Researcher: The target is the LysR substrate-binding domain-containing protein from Nocardia.

Target sequence: MRHQPTALGWVETEVSDAPMWDRAQVRRLARHLGYVVVWPEPSVIPLVDQVRAADVDVVITPSPGHLSPLVLNAVLYVAEIETCSPRLSFARWTALREGVFA

Starting minibinder: SKEEFIELMKSELEEVADEVGSDEEFEEEKERLLEQFANAIKGAADEEAIEQLKDAFLEYYRALFKAKLAQ

All structures and binding outcomes here come from a structure prediction model, and none is measured.

Does the mutant with D55A, F57I, A63I and A67E lose affinity for the target?

Modeller: Yes, it is predicted to lose a great deal, and the model cannot place it reliably. In the starting binder, F57 rests on target P69 and L70, A63 on P64 and A67 on P86, while D55 only grazes W93. Bulk or charge beside those prolines may fit poorly, but any of the substitutions could be responsible.

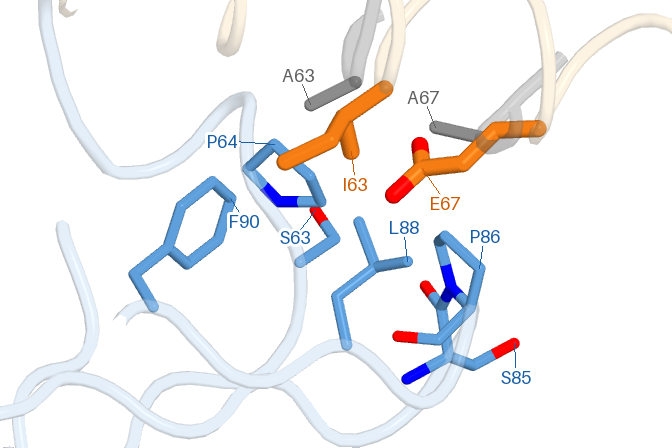
A67E and A63I overlaid on the earlier pose near target P64 and P86, with old side chains gray, new ones orange and target residues blue. These views use one predicted model apiece and draw its polar contacts as dashes; the text goes by what most predictions agree on, which may be fewer bonds.

Researcher: Does Q36M with Y60I outperform the current lead, our starting design?

Modeller: No, it falls far short in the prediction, with no dependable pose. Binder Q36 hardly reaches the target, but Y60 lies against target L67, S68 and P69 and hydrogen-bonds to the L67 backbone. Isoleucine has neither its ring nor its hydroxyl, making Y60I the likelier cause.

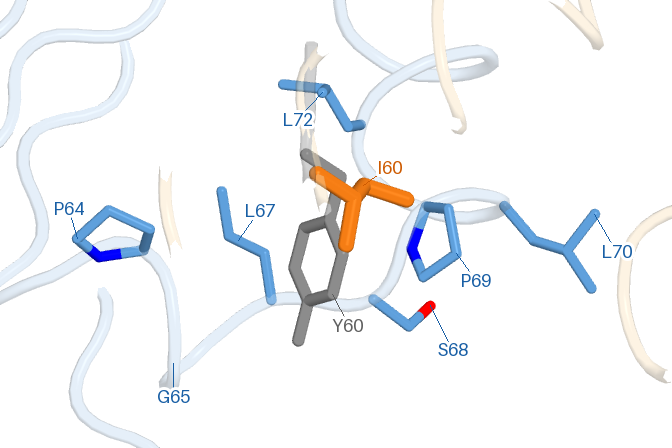
Y60I overlaid on the earlier pose, near target L67, S68 and P69.

Researcher: I'd welcome your opinion on whether F5E, D55G, A56I and K66E push affinity up or down.

Modeller: Sharply down, the model suggests, and the placement becomes uncertain. Binder A56 normally meets target N73 and W93, and K66 meets P86 and L88. F5 has no steady target contact. Glycine and β-branched isoleucine side by side might also weaken the third helix, which carries most of the interface.

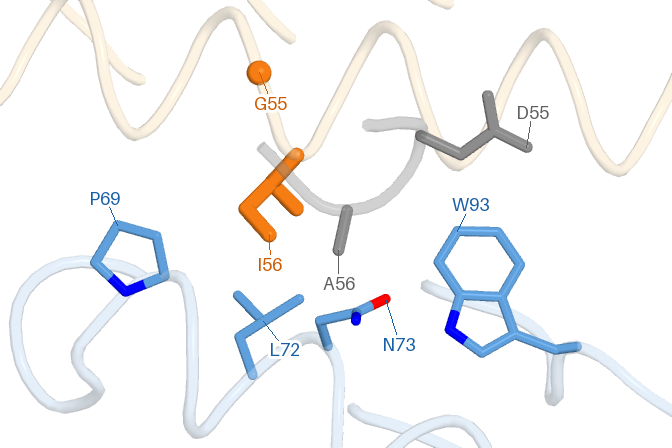
A56I and D55G beside target N73 and W93.

Researcher: Is binding impaired by L33I, Q52D, A56K and F57Y?

Modeller: Yes, predicted binding is badly impaired, and no clear pose emerges. In the current lead, binder L33 touches target P69 and Q52 hydrogen-bonds to Y77. Aspartate may be too short for that bond, and lysine at 56 brings a charge against target W93.

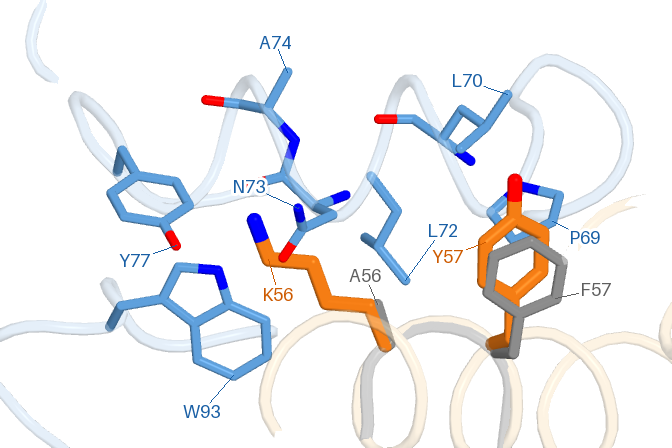
F57Y and A56K overlaid on the earlier pose, near target P69, L70, N73 and W93.

Researcher: Does the mutant with F57W, E59A, L64S and K66R lose affinity?

Modeller: Yes, a large loss is predicted, without a trustworthy pose. Binder E59 and L64 only brush target F90 and G65. Tryptophan may be too big for F57's spot on target P69 and L70, or serine at 64 may loosen the binder's own packing.

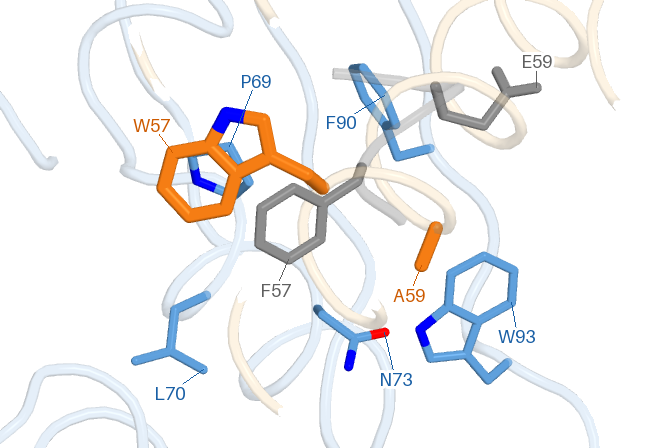
F57W and E59A near target P69, L70 and F90.

Researcher: Do L33M, Y60L, A63D and A67M together outperform the current lead?

Modeller: No, they are expected to do far worse, and the binder finds no definite position. Leucine cannot make Y60's side-chain hydrogen bond, and aspartate puts a charge where binder A63 meets the nonpolar ring of target P64.

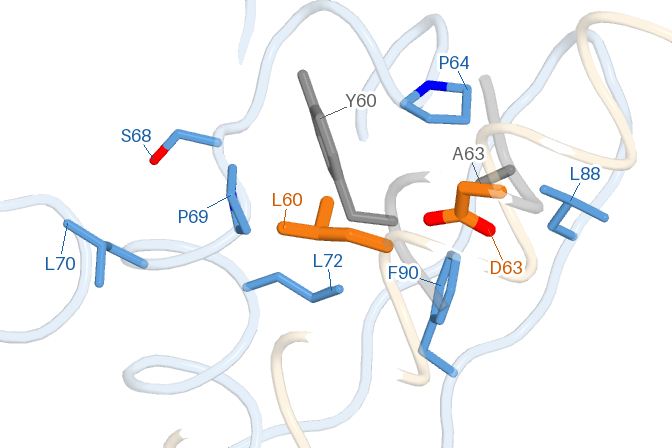
Y60L and A63D overlaid on the earlier pose, near target P64, S68 and P69.

Researcher: Do Q52V, D55F, E59Q and A63L push affinity up or down?

Modeller: Far down, by prediction, with the pose unresolved. Valine gives up the hydrogen bonding that binder Q52 offers target Y77, and leucine may crowd target P64. The starting design remains the current lead.

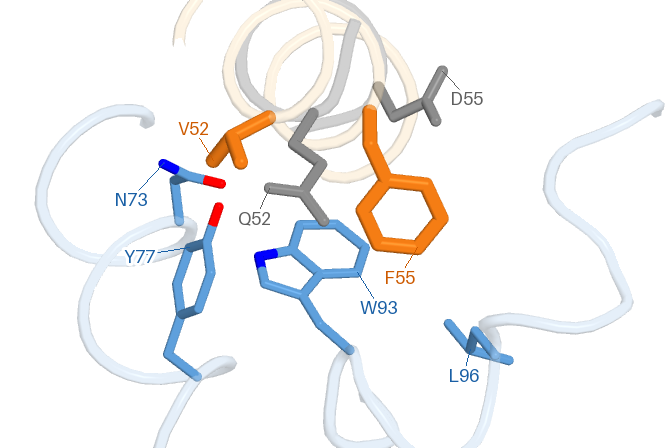
Q52V and D55F overlaid on the earlier pose, near target Y77 and W93.

Researcher: Is binding impaired by F5W, Q52R, A56L and E59R?

Modeller: Not at all; predicted binding is enhanced, and this mutant becomes the current lead. Where alanine met only target N73 and W93, L56 also reaches L72, L76 and F90, apparently filling a mostly hydrophobic pocket. Binder R52 keeps the hydrogen bond to target Y77 and leans on W93, despite the like charge of R97 nearby. Binder R59 lies against target F90 and hydrogen-bonds to the S89 backbone. Arginine suits such sites, pairing a long nonpolar stem with a hydrogen-donating tip.

Binder Y60 and L64 also gain contact with target P64, while K66 leaves L88 and W5 makes no steady contact. No single substitution can claim the gain.

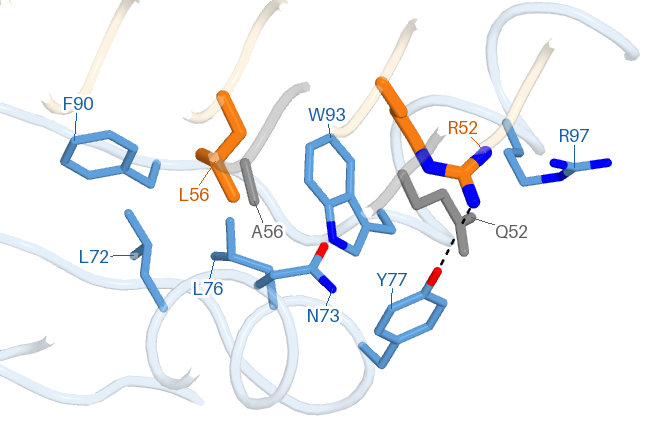
A56L and Q52R among target L72, L76, Y77, F90 and W93.

Researcher: Does the L33A and R52K mutant lose affinity?

Modeller: Yes, the model predicts a loss. Binder K52 still touches target W93 but loses the bond to Y77, so positive charge alone does not seem to replace arginine. Alanine at 33 no longer reaches target P69, and binder L64 and K66 slip off P64 and P86, although Y60 picks up L72.

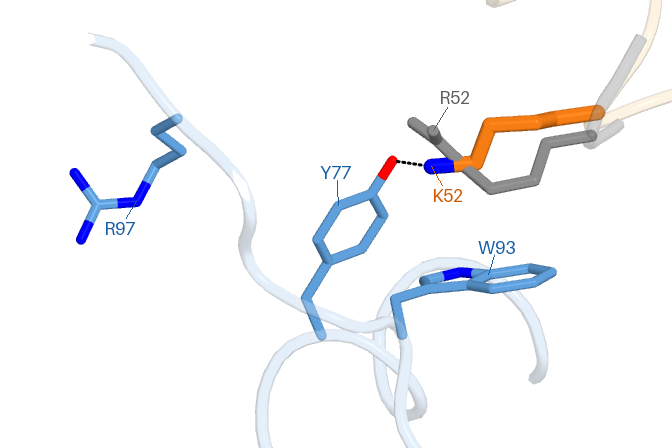
R52K beside target Y77, W93 and R97.

Researcher: Do E48Q, R52M, L56W and F57M outperform the current lead?

Modeller: No, they underperform badly in the model, and the binder sits differently. Binder position 48 loses its salt bridge to target R97, M52 moves to P86, W56 to G65, and M57 just skims F90. Tryptophan may be too large for the pocket that leucine fills.

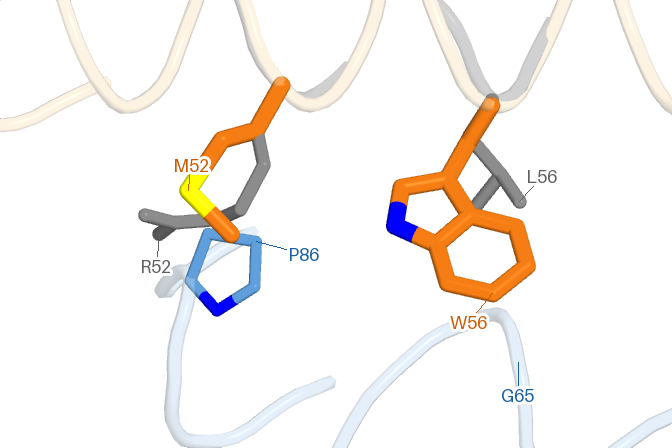
L56W and R52M near target G65 and P86, with the old binder overlaid on the new pose.

Researcher: What is your view of Y60I with A63F: affinity up or down?

Modeller: Steeply down, as computed, with no convincing placement. Binder Y60's ring and its bond to the target L67 backbone are removed, while phenylalanine must fit where alanine meets target P64. Either could disrupt binding.

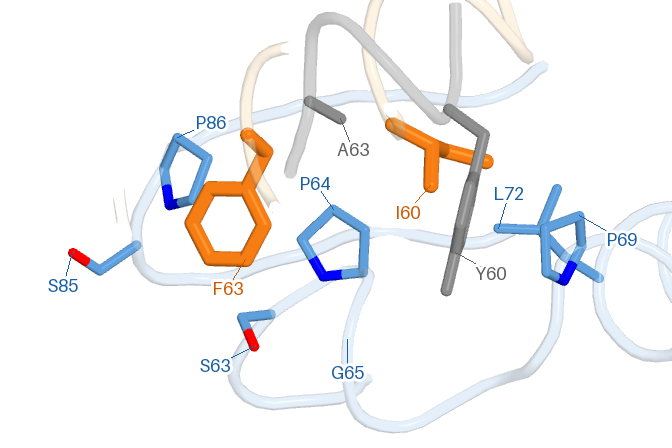
Y60I and A63F near target P64, G65 and P69.

Researcher: Is binding impaired by R52Y and R59F?

Modeller: Yes, severely according to the prediction, which settles on no pose. The binder's arginines bond to target Y77 and the S89 backbone. Rigid rings may struggle to reproduce that reach, and phenylalanine has no side-chain donor.

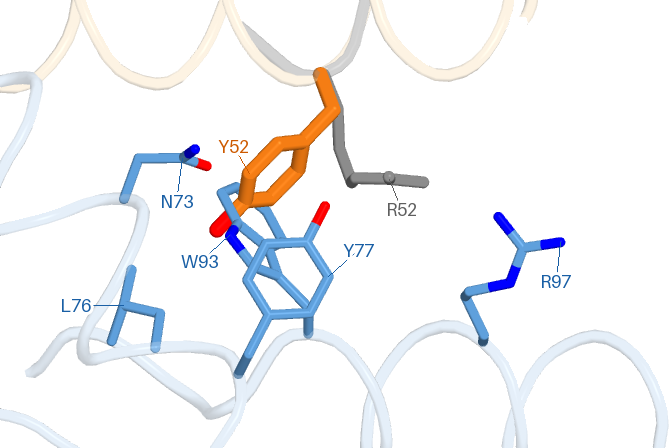
R52Y overlaid on the earlier pose, near target Y77, W93 and R97.

Researcher: Does the mutant with L33M, R52N, F57I and Y60M lose affinity?

Modeller: Yes, the expected loss is large and the pose unreliable. Binder L33, F57 and Y60 all converge on target P69, and all change at once. Aromatic rings stack well against proline, so losing them plausibly matters, as may shortening residue 52.

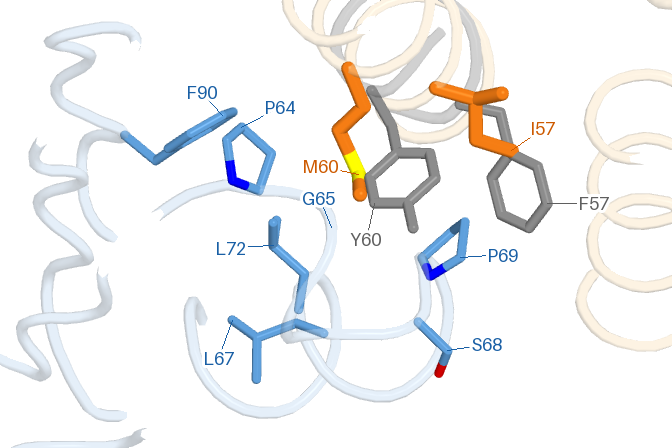
Y60M and F57I near target L67, S68 and P69.

Researcher: Do F57M, Y60W, K66R and A67M outperform the current lead?

Modeller: No, predicted binding is far weaker. Binder W60 hydrogen-bonds to the backbone of target P64 and L67, and M67 rests on P86. However, M57 keeps P69 but loses L70, R66 leaves P86, and binder L64 leaves P64. An extra hydrogen bond seems not to compensate for the lost packing.

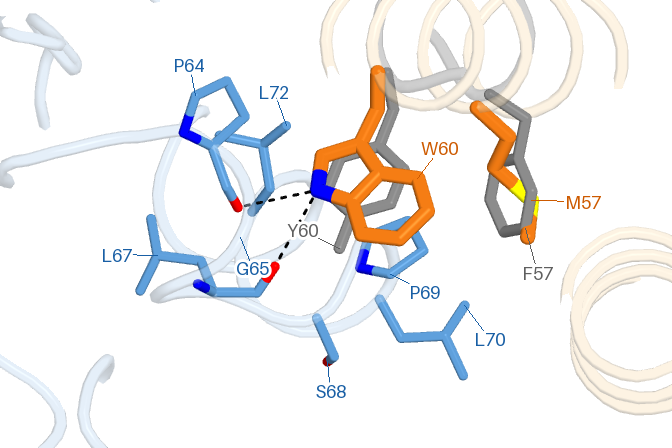
Y60W and F57M near target P64, L67, P69 and L70.

Researcher: Would you say R52Q, R59Y, Y60F and L64F push affinity up or down?

Modeller: Well down, in the prediction, and the binder's position is unclear. Phenylalanine at 60 keeps the ring but lacks the hydroxyl for bonding to target L67. With both arginines and binder L64 also replaced, the hydroxyl's own worth remains unknown.

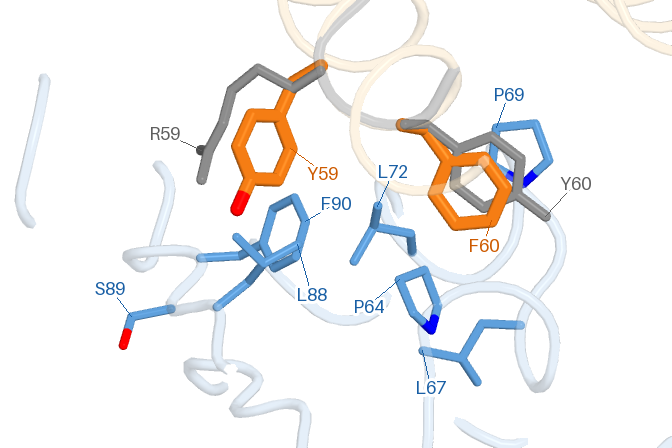
Y60F and R59Y overlaid on the earlier pose, near target L67, P69, S89 and F90.

Researcher: Is binding impaired by V20Y and K66L?

Modeller: No, it is predicted to improve, making this the current lead. Binder L66 sits on target P86 as lysine did, and an uncharged, nonpolar side chain may suit that ring better. Binder Y20 has no steady target contact and Y60 loses P64, so the contacts alone don't explain the gain.

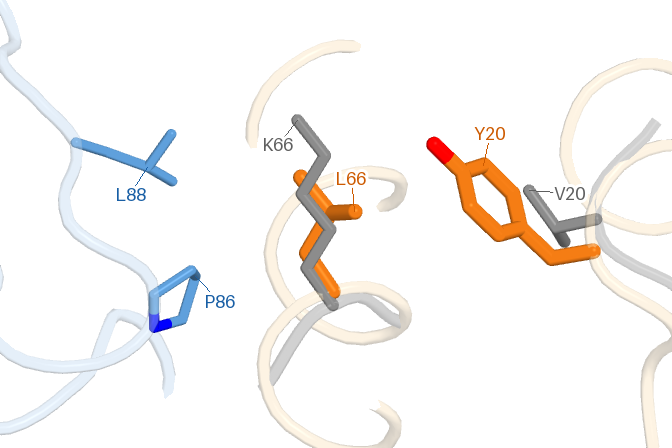
K66L and V20Y, with target P86 and L88.

Researcher: Does the mutant with K2A, D18E, E51K and L58I lose affinity?

Modeller: No, it gains predicted affinity and takes over as the current lead. None of these positions steadily touches the target, before or after. Yet binder A40, A49 and L53 now meet target F101, while Y60 stops packing against L67 and L64 leaves P64. The effect is presumably indirect, perhaps a small shift of the helices.

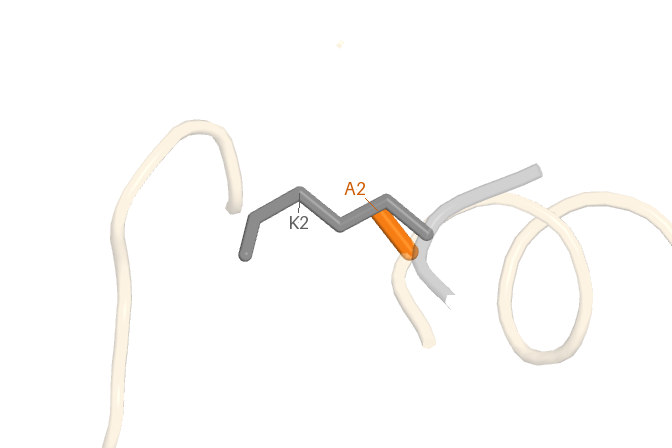
K2A, with no target residue close enough to draw.

Researcher: Do Q36V, R52N, L56I and F57V outperform the current lead?

Modeller: No, they are predicted to underperform. Binder I56 keeps leucine's partners, V36 gains target L70, and N52 still bonds to Y77, though it loses L96. But V57 loses L70 and scarcely reaches P69, and the F101 contacts disappear. That thinner hydrophobic packing may explain the decline.

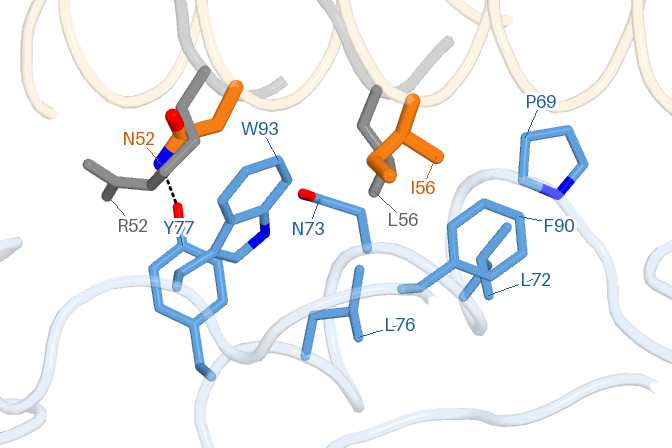
L56I and R52N among target L72, L76, Y77 and W93.

Researcher: And do E18D, R52Q, R59F and L66K push affinity up or down?

Modeller: Down, the model suggests. Binder Q52 bonds to target Y77 and R97 but loses L96. Binder F59 lies on target L88 and F90 but gives up the S89 backbone bond, and A40 leaves F101. Binder K66 still meets target P86, and D18 has no steady contact. The lost interactions may outweigh the new ones.

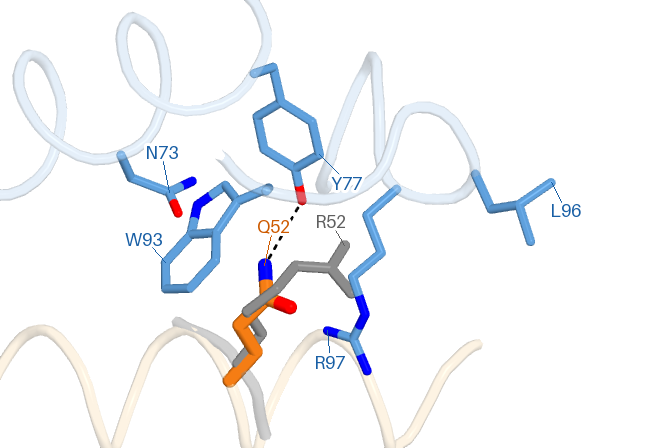
R52Q beside target Y77, W93, L96 and R97.

Researcher: Which design is best overall?

Modeller: The current lead, carrying K2A, F5W, D18E, V20Y, E51K, Q52R, A56L, L58I, E59R and K66L. It is predicted to bind far better than the start, with a confidently modelled interface.

Final sequence: SAEEWIELMKSELEEVAEEYGSDEEFEEEKERLLEQFANAIKGAADEEAIKRLKDLFIRYYRALFLAKLAQ

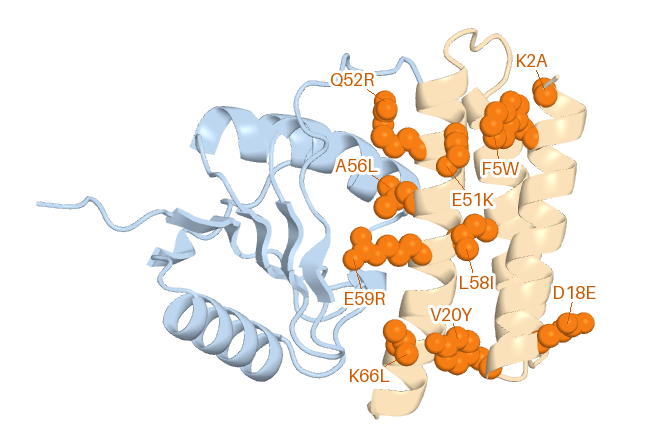
The final complex, with the target pale blue, the binder pale orange and side chains that differ from the start as orange spheres.

Researcher: What does this target want from a binder?

Modeller: The predictions favor a third helix with a hydrophobic center and hydrogen bonds around it. That means leucine at 56 among target L72, L76, F90 and W93, phenylalanine at 57 on P69 and L70, and tyrosine at 60 bonding to the L67 backbone. They favor arginines at 52 and 59, reaching target Y77 and the S89 backbone.

Around these, the preferred design has alanines at 63 and 67 and leucine at 66 against target P64 and P86. Binder L33 covers target P69, binder A40, A49 and L53 meet F101, and binder D46 forms a salt bridge with R97.

The predictions argue against replacing binder F57 or Y60, enlarging or charging 63 and 67, and putting lysine or tryptophan at 56. Every mutant combines substitutions, so these preferences are inferences, with no position tested alone.